# Fitting a minibinder to the strands and loops of RimM

A protein surface that mixes greasy side chains with exposed backbone poses a double problem: a binder must cover the nonpolar parts while replacing the hydrogen bonds that buried polar groups once made with water. Our target, ribosome maturation factor RimM from an unclassified Caldilineaceae bacterium, offers such a surface to a 63-residue minibinder. All structures and binding effects here are computed predictions, not bench measurements.

Target sequence: MAPPCPDDHFVVGRVEKPHGIKGEVGIRVITDNHRRFAPRQILHSNLGRSPLTVLSTRRHKQALLVQFVEVRDRTAAESLRGAWLSVPEADVPEPEPGTWWIHDIVGSSVTTDTGLHLGVVTDVAATGANDVWEVRPDPDLGLSQPILLPAIREVVTEVDIPGRSVIVHLLPGLLPK

Starting binder: RNRDDFVYFFSVKGVTEEYLRNFLGDYRGPILDMENDVILELIDGRYYVFVTKEAYAILEKIR

Modelled complex:
């Protein structure tokens, strides 16, 4: 089982398939940092040619189509099929959530960025990746089970430790029925 | 595949299997194949979640 990247890299996306005959590749974007695919960014690949320099991008359906300087035809693009794309950890700012102290987060009130009170954090599951927060739902929501939240920047938008409060952005499907 | 290819991920009590599978299937986008990458064990109302070593290596490296 080959690793997706070196130990000192972070994964930012995966090449799904070539697109067209001029070397574009369709990429499933995994990072929540949109600038990782900006022109002139350097990405590393675990298959085929590496490193790769972003020349341009465009959206096509649900994929990001990327032209790399080093990939000029479909044959070269085929060598990247299924590749994991990564960047060195040194190029990534210090990570934030997921290093929260459990005792600082448990007991915090959880409110959405639209002002809806969701409940109170009752537990934090450390996963080795992004933590999972368990929220006891506010009774007014009528939910019969805990709400699970991934502790990622797209979801956890503000944390006020002294105030014992957290603001979250609800993604579709995060609330139980 | 056997359990030697899996590692513990986390556990949670009081959720339905349907909700937990939906949560995991979108945890960091469609990384986990719920049929092949995940084992759930239910003990005393608590689900223990195990994922393949391959999937875990990817999840811990996402930034």
């Amino acid at each position: 089982m080959a690793p997706p990247c070196p130990d000192d890299h972070f994964v930012v996306g995966r090449v799904e398939k070539p697109h067209g005959i001029k070397g574009e590749v369709g990429i499933r974007v995994i990072t929540d940092n949109h600038r990782r695919f900006a022109p002139r960014q350097i990405l590393h690949s675990n298959l085929g040619r590496s490193p790769l320099t972003v020349l341009s991008t465009r959206r096509h359906k649900q994929a990001l189509l990327v032209q790399f300087v080093e990939v000029r035809d479909r044959t070269a693009a085929e060598s990247l099929r299924g590749a994991w794309l990564s960047v060195p950890e040194a190029d990534v700012p210090e990570p934030e959530p997921g290093t929260w102290w459990i005792h600082d987060i448990v007991g915090s009130s959880v409110t959405t960025d639209t002002g809806l009170h969701l409940g109170v954090v009752t537990d934090v599951a450390a996963t080795g990746a992004n933590d999972v927060w368990e929220v006891r739902p506010d009774p007014d929501l009528g939910l019969s089970q805990p709400i699970l939240l991934p502790a990622i920047r797209e979801v956890v938008t503000e944390v006020d430790i002294p105030g014992r409060s957290v603001i979250v952005h609800l993604l579709p499907g995060l609330l139980p029925k | 595949r056997n359990r030697d290819d899996f590692v513990y991920f986390f556990s949670v009590k009081g959720v339905t299997e349907e909700y937990l599978r939906n949560f995991l299937g979108d945890y960091r986008g469609p990384i986990l194949d719920m049929e092949n990458d995940v084992i759930l064990e239910l003990i005393d109302g608590r689900y223990y979640v195990f994922v393949t070593k391959e999937a875990y290596a990817i999840l811990e490296k996402i930034r």

Each round mutates the working design, meaning the best binder so far. Mutations carry forward only when the variant improves on it.

## The binder's outskirts

In round 1, the Glu35→Asp and Ile39→Leu variant's predicted grip is about as tight as before. Neither binder position, one in a loop and one in strand 2, touches RimM steadily before or after these conservative swaps. Both are dropped.

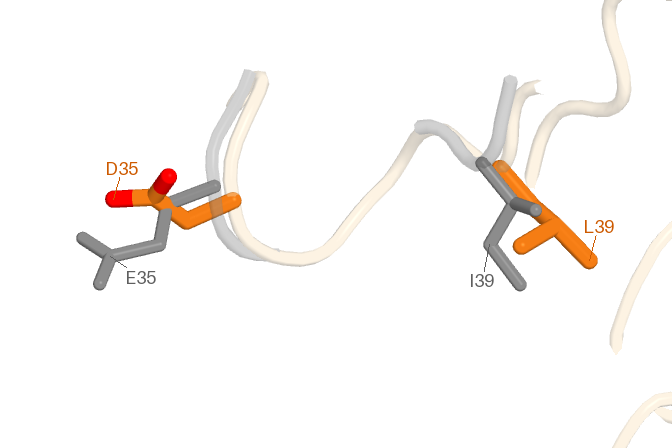
Glu35→Asp and Ile39→Leu, with old side chains gray and new ones orange; target residues, blue in other close-ups, are too distant to draw. Each close-up shows one of several predicted models, with close polar atoms joined by dashes; a bond that most other predictions lack is treated as absent in the text.

## Strand 1 and helix 1

Round 2 pairs Phe9→Tyr with Phe23→His, which on this prediction would make binding far weaker. The binder's Phe9, in strand 1, rests on target Thr127, while its Phe23, in helix 1, covers target Val132, Leu148, Leu149 and Pro150. Polar histidine may suit that greasy patch poorly, but the variant cannot be placed reliably.

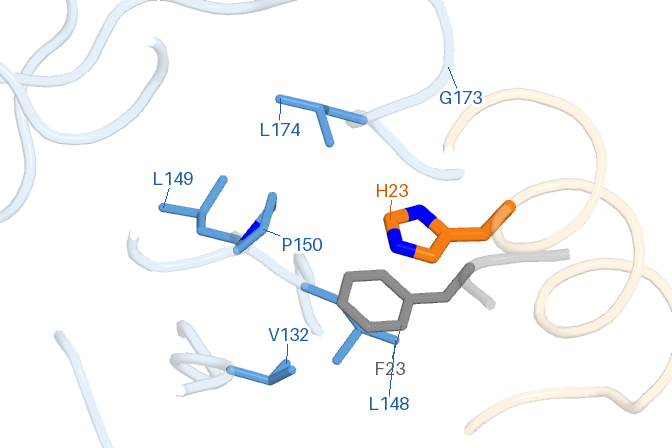
Phe23→His beside target Val132, Leu148, Leu149 and Pro150.

Given Tyr19→Leu and Phe23→Glu, round 3's variant is expected to fall far short of the working design. Binder Tyr19 lies against target Gln145, Leu148 and Pro176 and hydrogen-bonds to the backbone of Leu148 and Leu174. Leucine lacks its hydroxyl, and glutamate brings charge to a nonpolar patch. Either could hurt, and no dependable bound structure emerges.

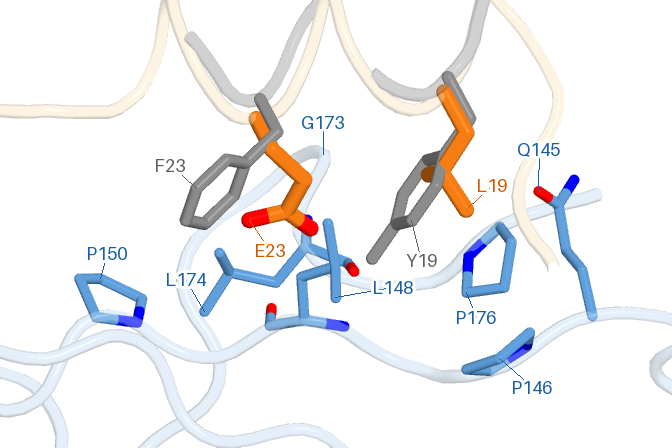
Tyr19→Leu and Phe23→Glu, overlaid on the earlier pose near target Gln145, Leu148, Pro150 and Pro176.

## The helices and RimM's loops

With Phe50→Tyr and Glu60→Lys in round 4, predicted affinity probably stays level. Binder position 50, in strand 3, remains out of steady contact. In helix 2, Glu60 only grazes target Gly128 and Ala129; lysine settles against Gly128 without evident benefit.

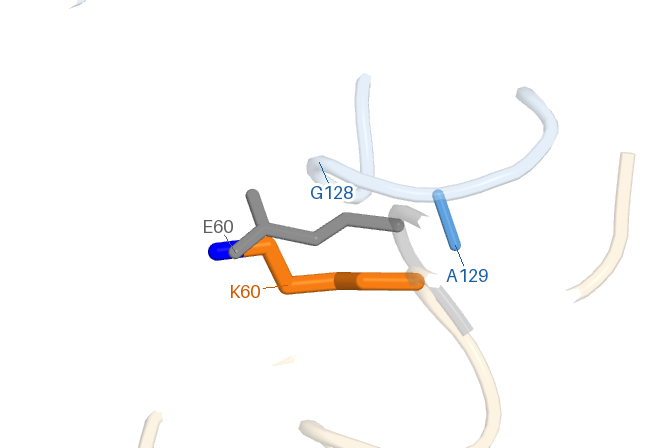
Glu60→Lys beside target Gly128 and Ala129.

After Asp26→Ala and Glu60→Lys in round 5, the binder shows a predicted gain in affinity, and both mutations are kept. Its Asp26 has no steady partner, whereas alanine nestles against target Gly173 and Leu174. Binder Tyr19 and Phe23 also gain packing against that leucine, while Lys60 merely brushes RimM. Removing a charge plausibly lets helix 1 sit closer, though alanine is not tested alone.

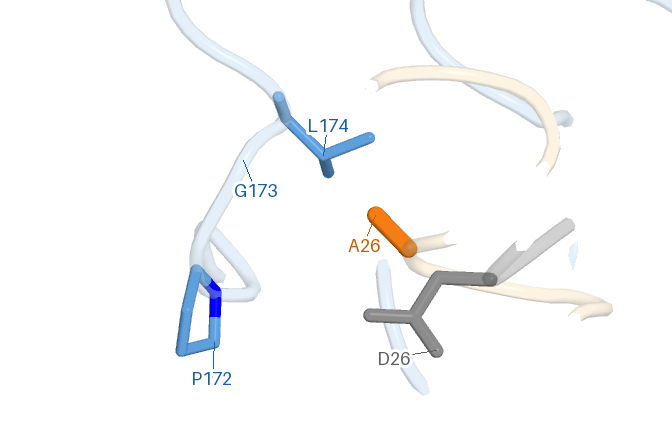
Asp26→Ala beside target Pro172, Gly173 and Leu174.

Engineered into the working design in round 6, Tyr19→Ile and Lys61→Glu loosen predicted binding. Isoleucine reaches only target Pro176, losing tyrosine's broad packing and hydrogen bonds. Glutamate forfeits lysine's contacts with target Cys5, Asp7 and Val11, so either mutation could be responsible.

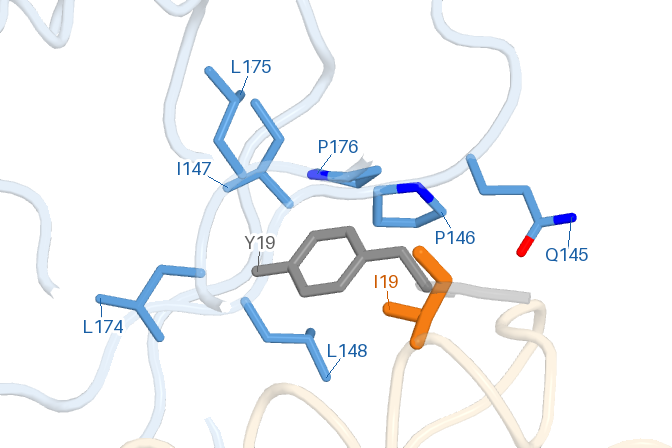
Tyr19→Ile among target Gln145, Leu148, Leu174 and Pro176.

## Around RimM's Leu148

In round 7, the Phe23→Lys and Ile62→Met variant's modelled grip is far looser. Beforehand, binder Phe23 covers the nonpolar patch and Ile62, in the tail, touches target Ile30; afterward, the binder's placement is uncertain. The cost of burying lysine's charge is one plausible cause.

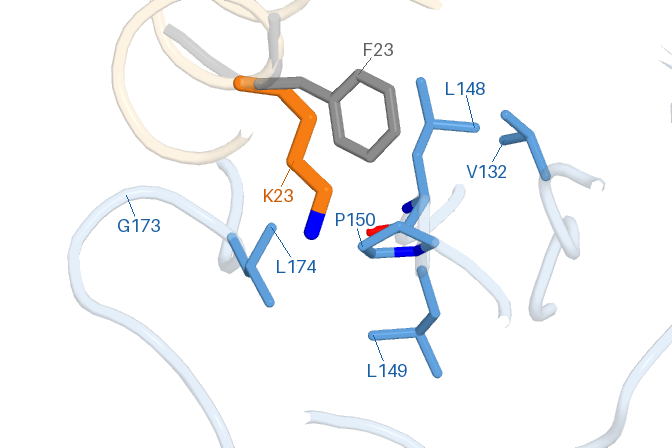
Phe23→Lys, overlaid on the earlier pose near target Val132, Leu148, Pro150 and Leu174.

Round 8's Phe9→Glu and Phe23→Gln would, on this prediction, make binding much weaker. Glutamate still leans on target Thr127. Glutamine touches target Leu148 and Leu174 and hydrogen-bonds to the former's backbone, but loses Val132, Leu149 and Pro150. The new bond apparently cannot repay what this pair gives up.

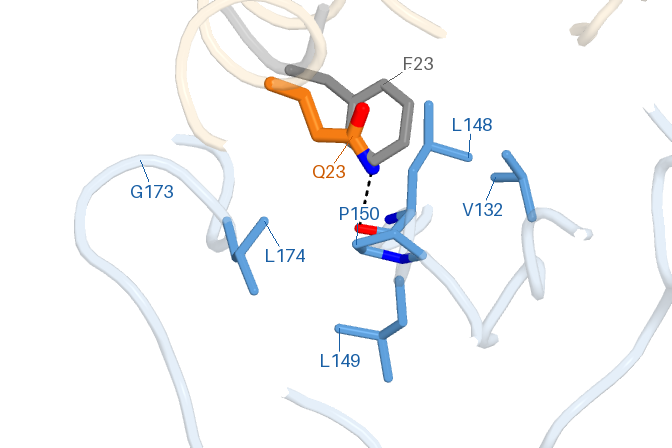
Phe23→Gln beside target Val132, Leu148, Pro150 and Leu174.

Given Val12→Met, round 9's variant is expected to roughly equal the working design. The longer strand 1 side chain keeps valine's contact with target Leu148 and also reaches Glu134. More contact need not mean better binding, and valine stays.

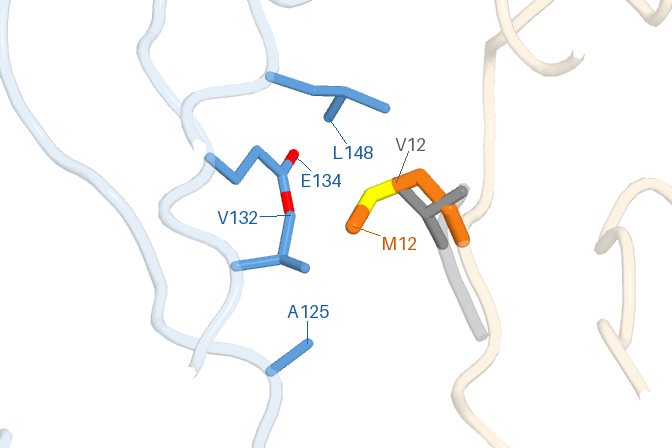
Val12→Met beside target Ala125, Val132, Glu134 and Leu148.

## The rim and the binder's tail

With Phe9→Met and Ala26→Tyr in round 10, predicted affinity probably sinks below the working design's. Methionine retains the contact with target Thr127, but tyrosine meets target Pro172 instead of Gly173 and Leu174, and binder Val12 loses target Leu148. The ring may be too bulky for alanine's niche, although methionine could share the blame.

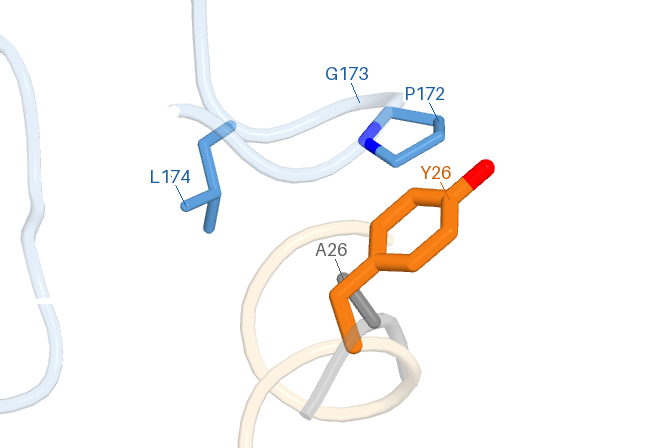
Ala26→Tyr near target Pro172, Gly173 and Leu174, with the old binder overlaid on the new pose.

After Arg63→Gln in round 11, computed affinity is about on par with the working design. The binder's terminal arginine contacts target Phe10, Thr31 and Val92, whereas glutamine only skims Pro97. Those tail contacts seem to contribute little.

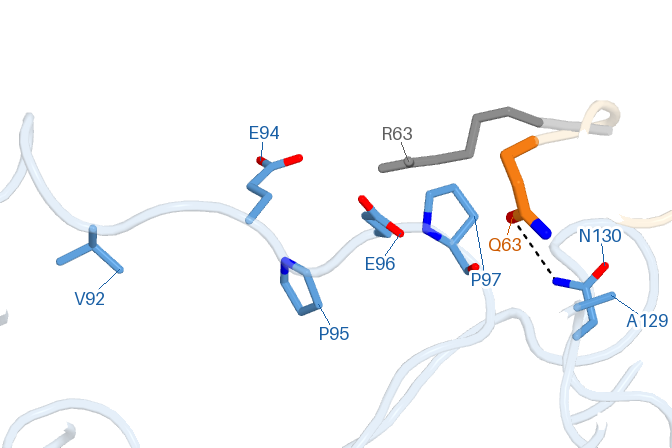
Arg63→Gln near target Val92, Pro95 and Pro97.

Introduced in round 12, Gly14→Ile loosens predicted binding. This binder loop glycine hardly reaches target Gln145 and Pro146, while isoleucine presses against Pro146. The contacts do not explain the loss; perhaps the loop needs a backbone shape that glycine adopts more easily.

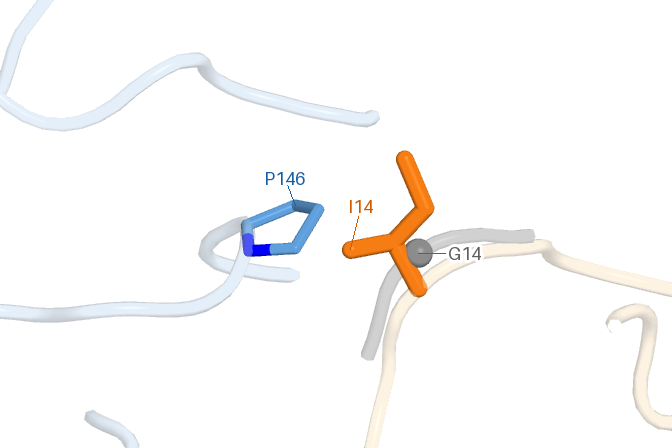
Gly14→Ile beside target Pro146.

## Along the helices and the loop after helix 1

In round 13, the Phe23→Met variant's predicted grip is about as tight as before. Of the ring's target partners, methionine retains only Leu148. Its tolerance suggests that a sizeable nonpolar side chain matters more than aromaticity, but without a gain, phenylalanine stays.

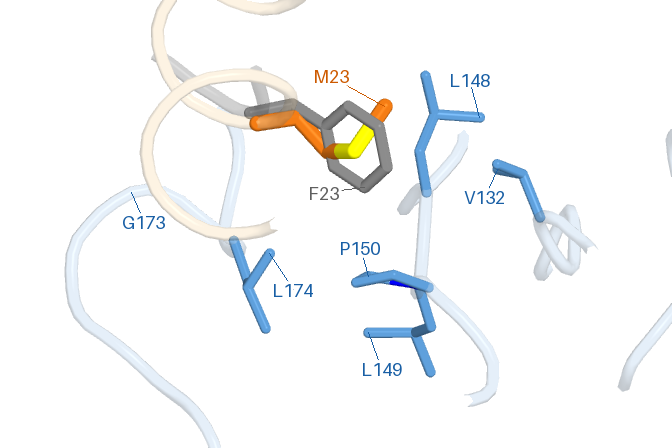
Phe23→Met beside target Val132, Leu148, Pro150 and Leu174.

On round 14's prediction, Pro30→Asp would make binding stronger, and it is kept. The loop proline scarcely meets target Arg28, whereas aspartate rests against it. The binder's own Arg28 also gains a hydrogen bond to the backbone of target Ile30. Charge attraction or a freer loop could help, though no salt bridge appears at the new aspartate.

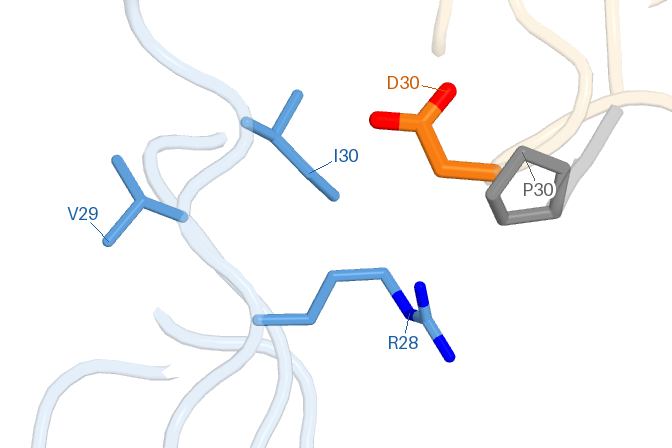
Pro30→Asp beside target Arg28, Val29 and Ile30.

Given Phe23→Ser, round 15's variant is expected to fall far below the working design. Serine only brushes target Leu148, Gly173 and Leu174. This lone mutation ties the loss to binder position 23, presumably because a small polar group leaves the greasy patch uncovered.

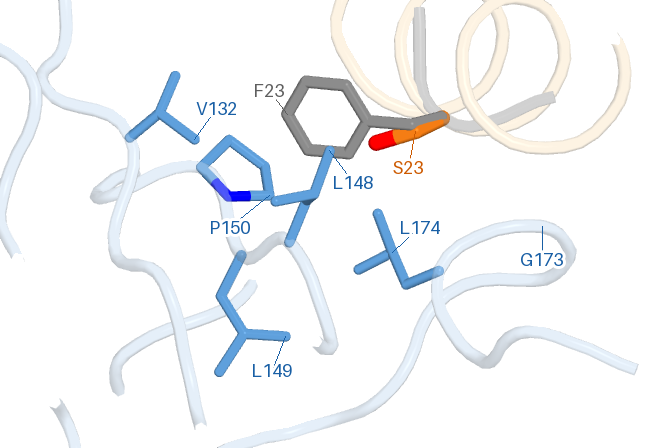
Phe23→Ser beside target Val132, Leu148, Pro150 and Leu174.

With Phe23→Ser and Tyr27→Phe in round 16, predicted affinity probably drops far below the working design's. Serine again makes only glancing contact. Phenylalanine at binder position 27 keeps target Pro150 and Ile152 but loses tyrosine's packing and hydrogen bond with Asn130. Serine alone is so costly that the hydroxyl's worth remains unclear.

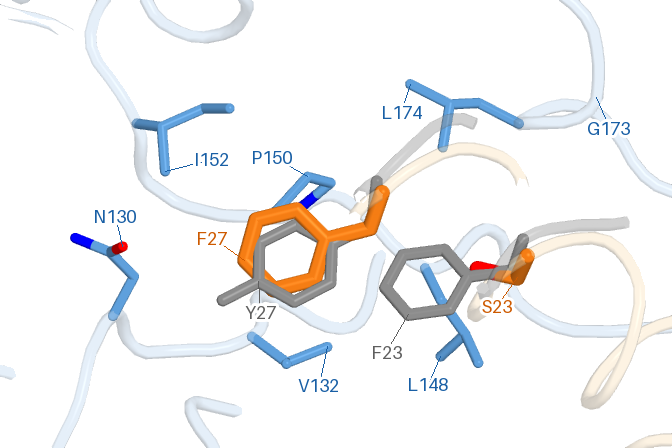
Phe23→Ser and Tyr27→Phe near target Asn130, Leu148, Pro150 and Ile152.

After Gly25→Ile and Tyr56→Leu in round 17, the binder shows a predicted gain in affinity, and both are kept. Its position 25 has no steady target contact either way. In helix 2, leucine gives up tyrosine's hydrogen bond to the backbone of target Thr127, while binder Lys60 settles onto target Gly128. These contacts offer no clear explanation; replacing glycine may steady helix 1, but neither mutation is tested alone.

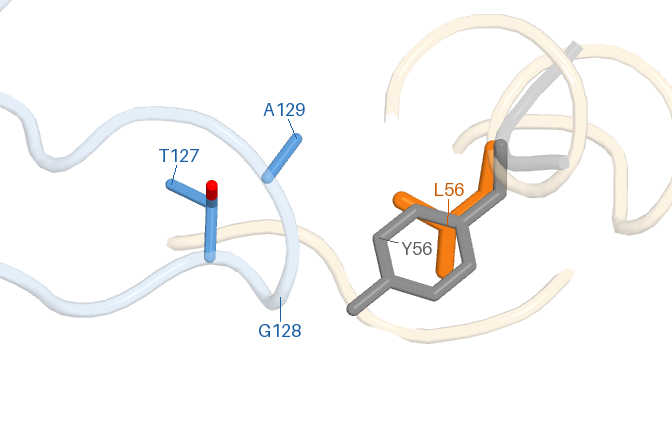
Tyr56→Leu beside target Thr127, Gly128 and Ala129.

## The whole interface

The best design carries Gly25→Ile, Asp26→Ala, Pro30→Asp, Tyr56→Leu and Glu60→Lys, and is predicted to bind far better than the start.

Final binder: RNRDDFVYFFSVKGVTEEYLRNFLIAYRGDILDMENDVILELIDGRYYVFVTKEALAILKKIR

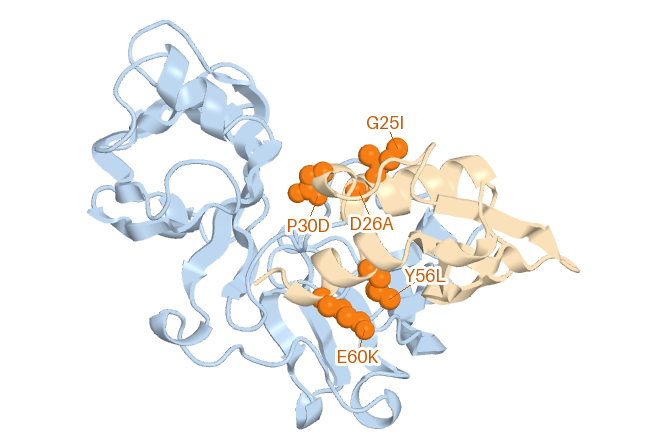
The final complex, with RimM pale blue, the binder pale orange and side chains that differ from the start as orange spheres.

The final interface is modelled confidently and centers on the binder's strand 1 and helix 1. Binder Phe9, Phe10 and Val12 together cover target Thr127, Val132 and Leu148. Binder Thr16 hydrogen-bonds to target Gln145, and binder Glu18 forms a salt bridge with target Lys177. Earlier contacts from the binder's tail and Asp30 are absent, so they make uncertain foundations.

Above all, the predictions favor a large nonpolar side chain at binder position 23, phenylalanine or methionine, over RimM's Leu148 patch. Around it, they favor designs with tyrosine at 19 to combine packing with hydrogen bonds to the target backbone, a small uncharged alanine at 26, glycine at 14 and aspartate at 30. The evidence for 19 and 26 comes from paired mutations, as does that for isoleucine at 25, leucine at 56 and lysine at 60. Binder Tyr27 extends the covered surface toward target Pro150 and Ile152. The predictions argue against isoleucine at 14, possibly against bulk at 26, and most strongly against small, polar or charged replacements at 23.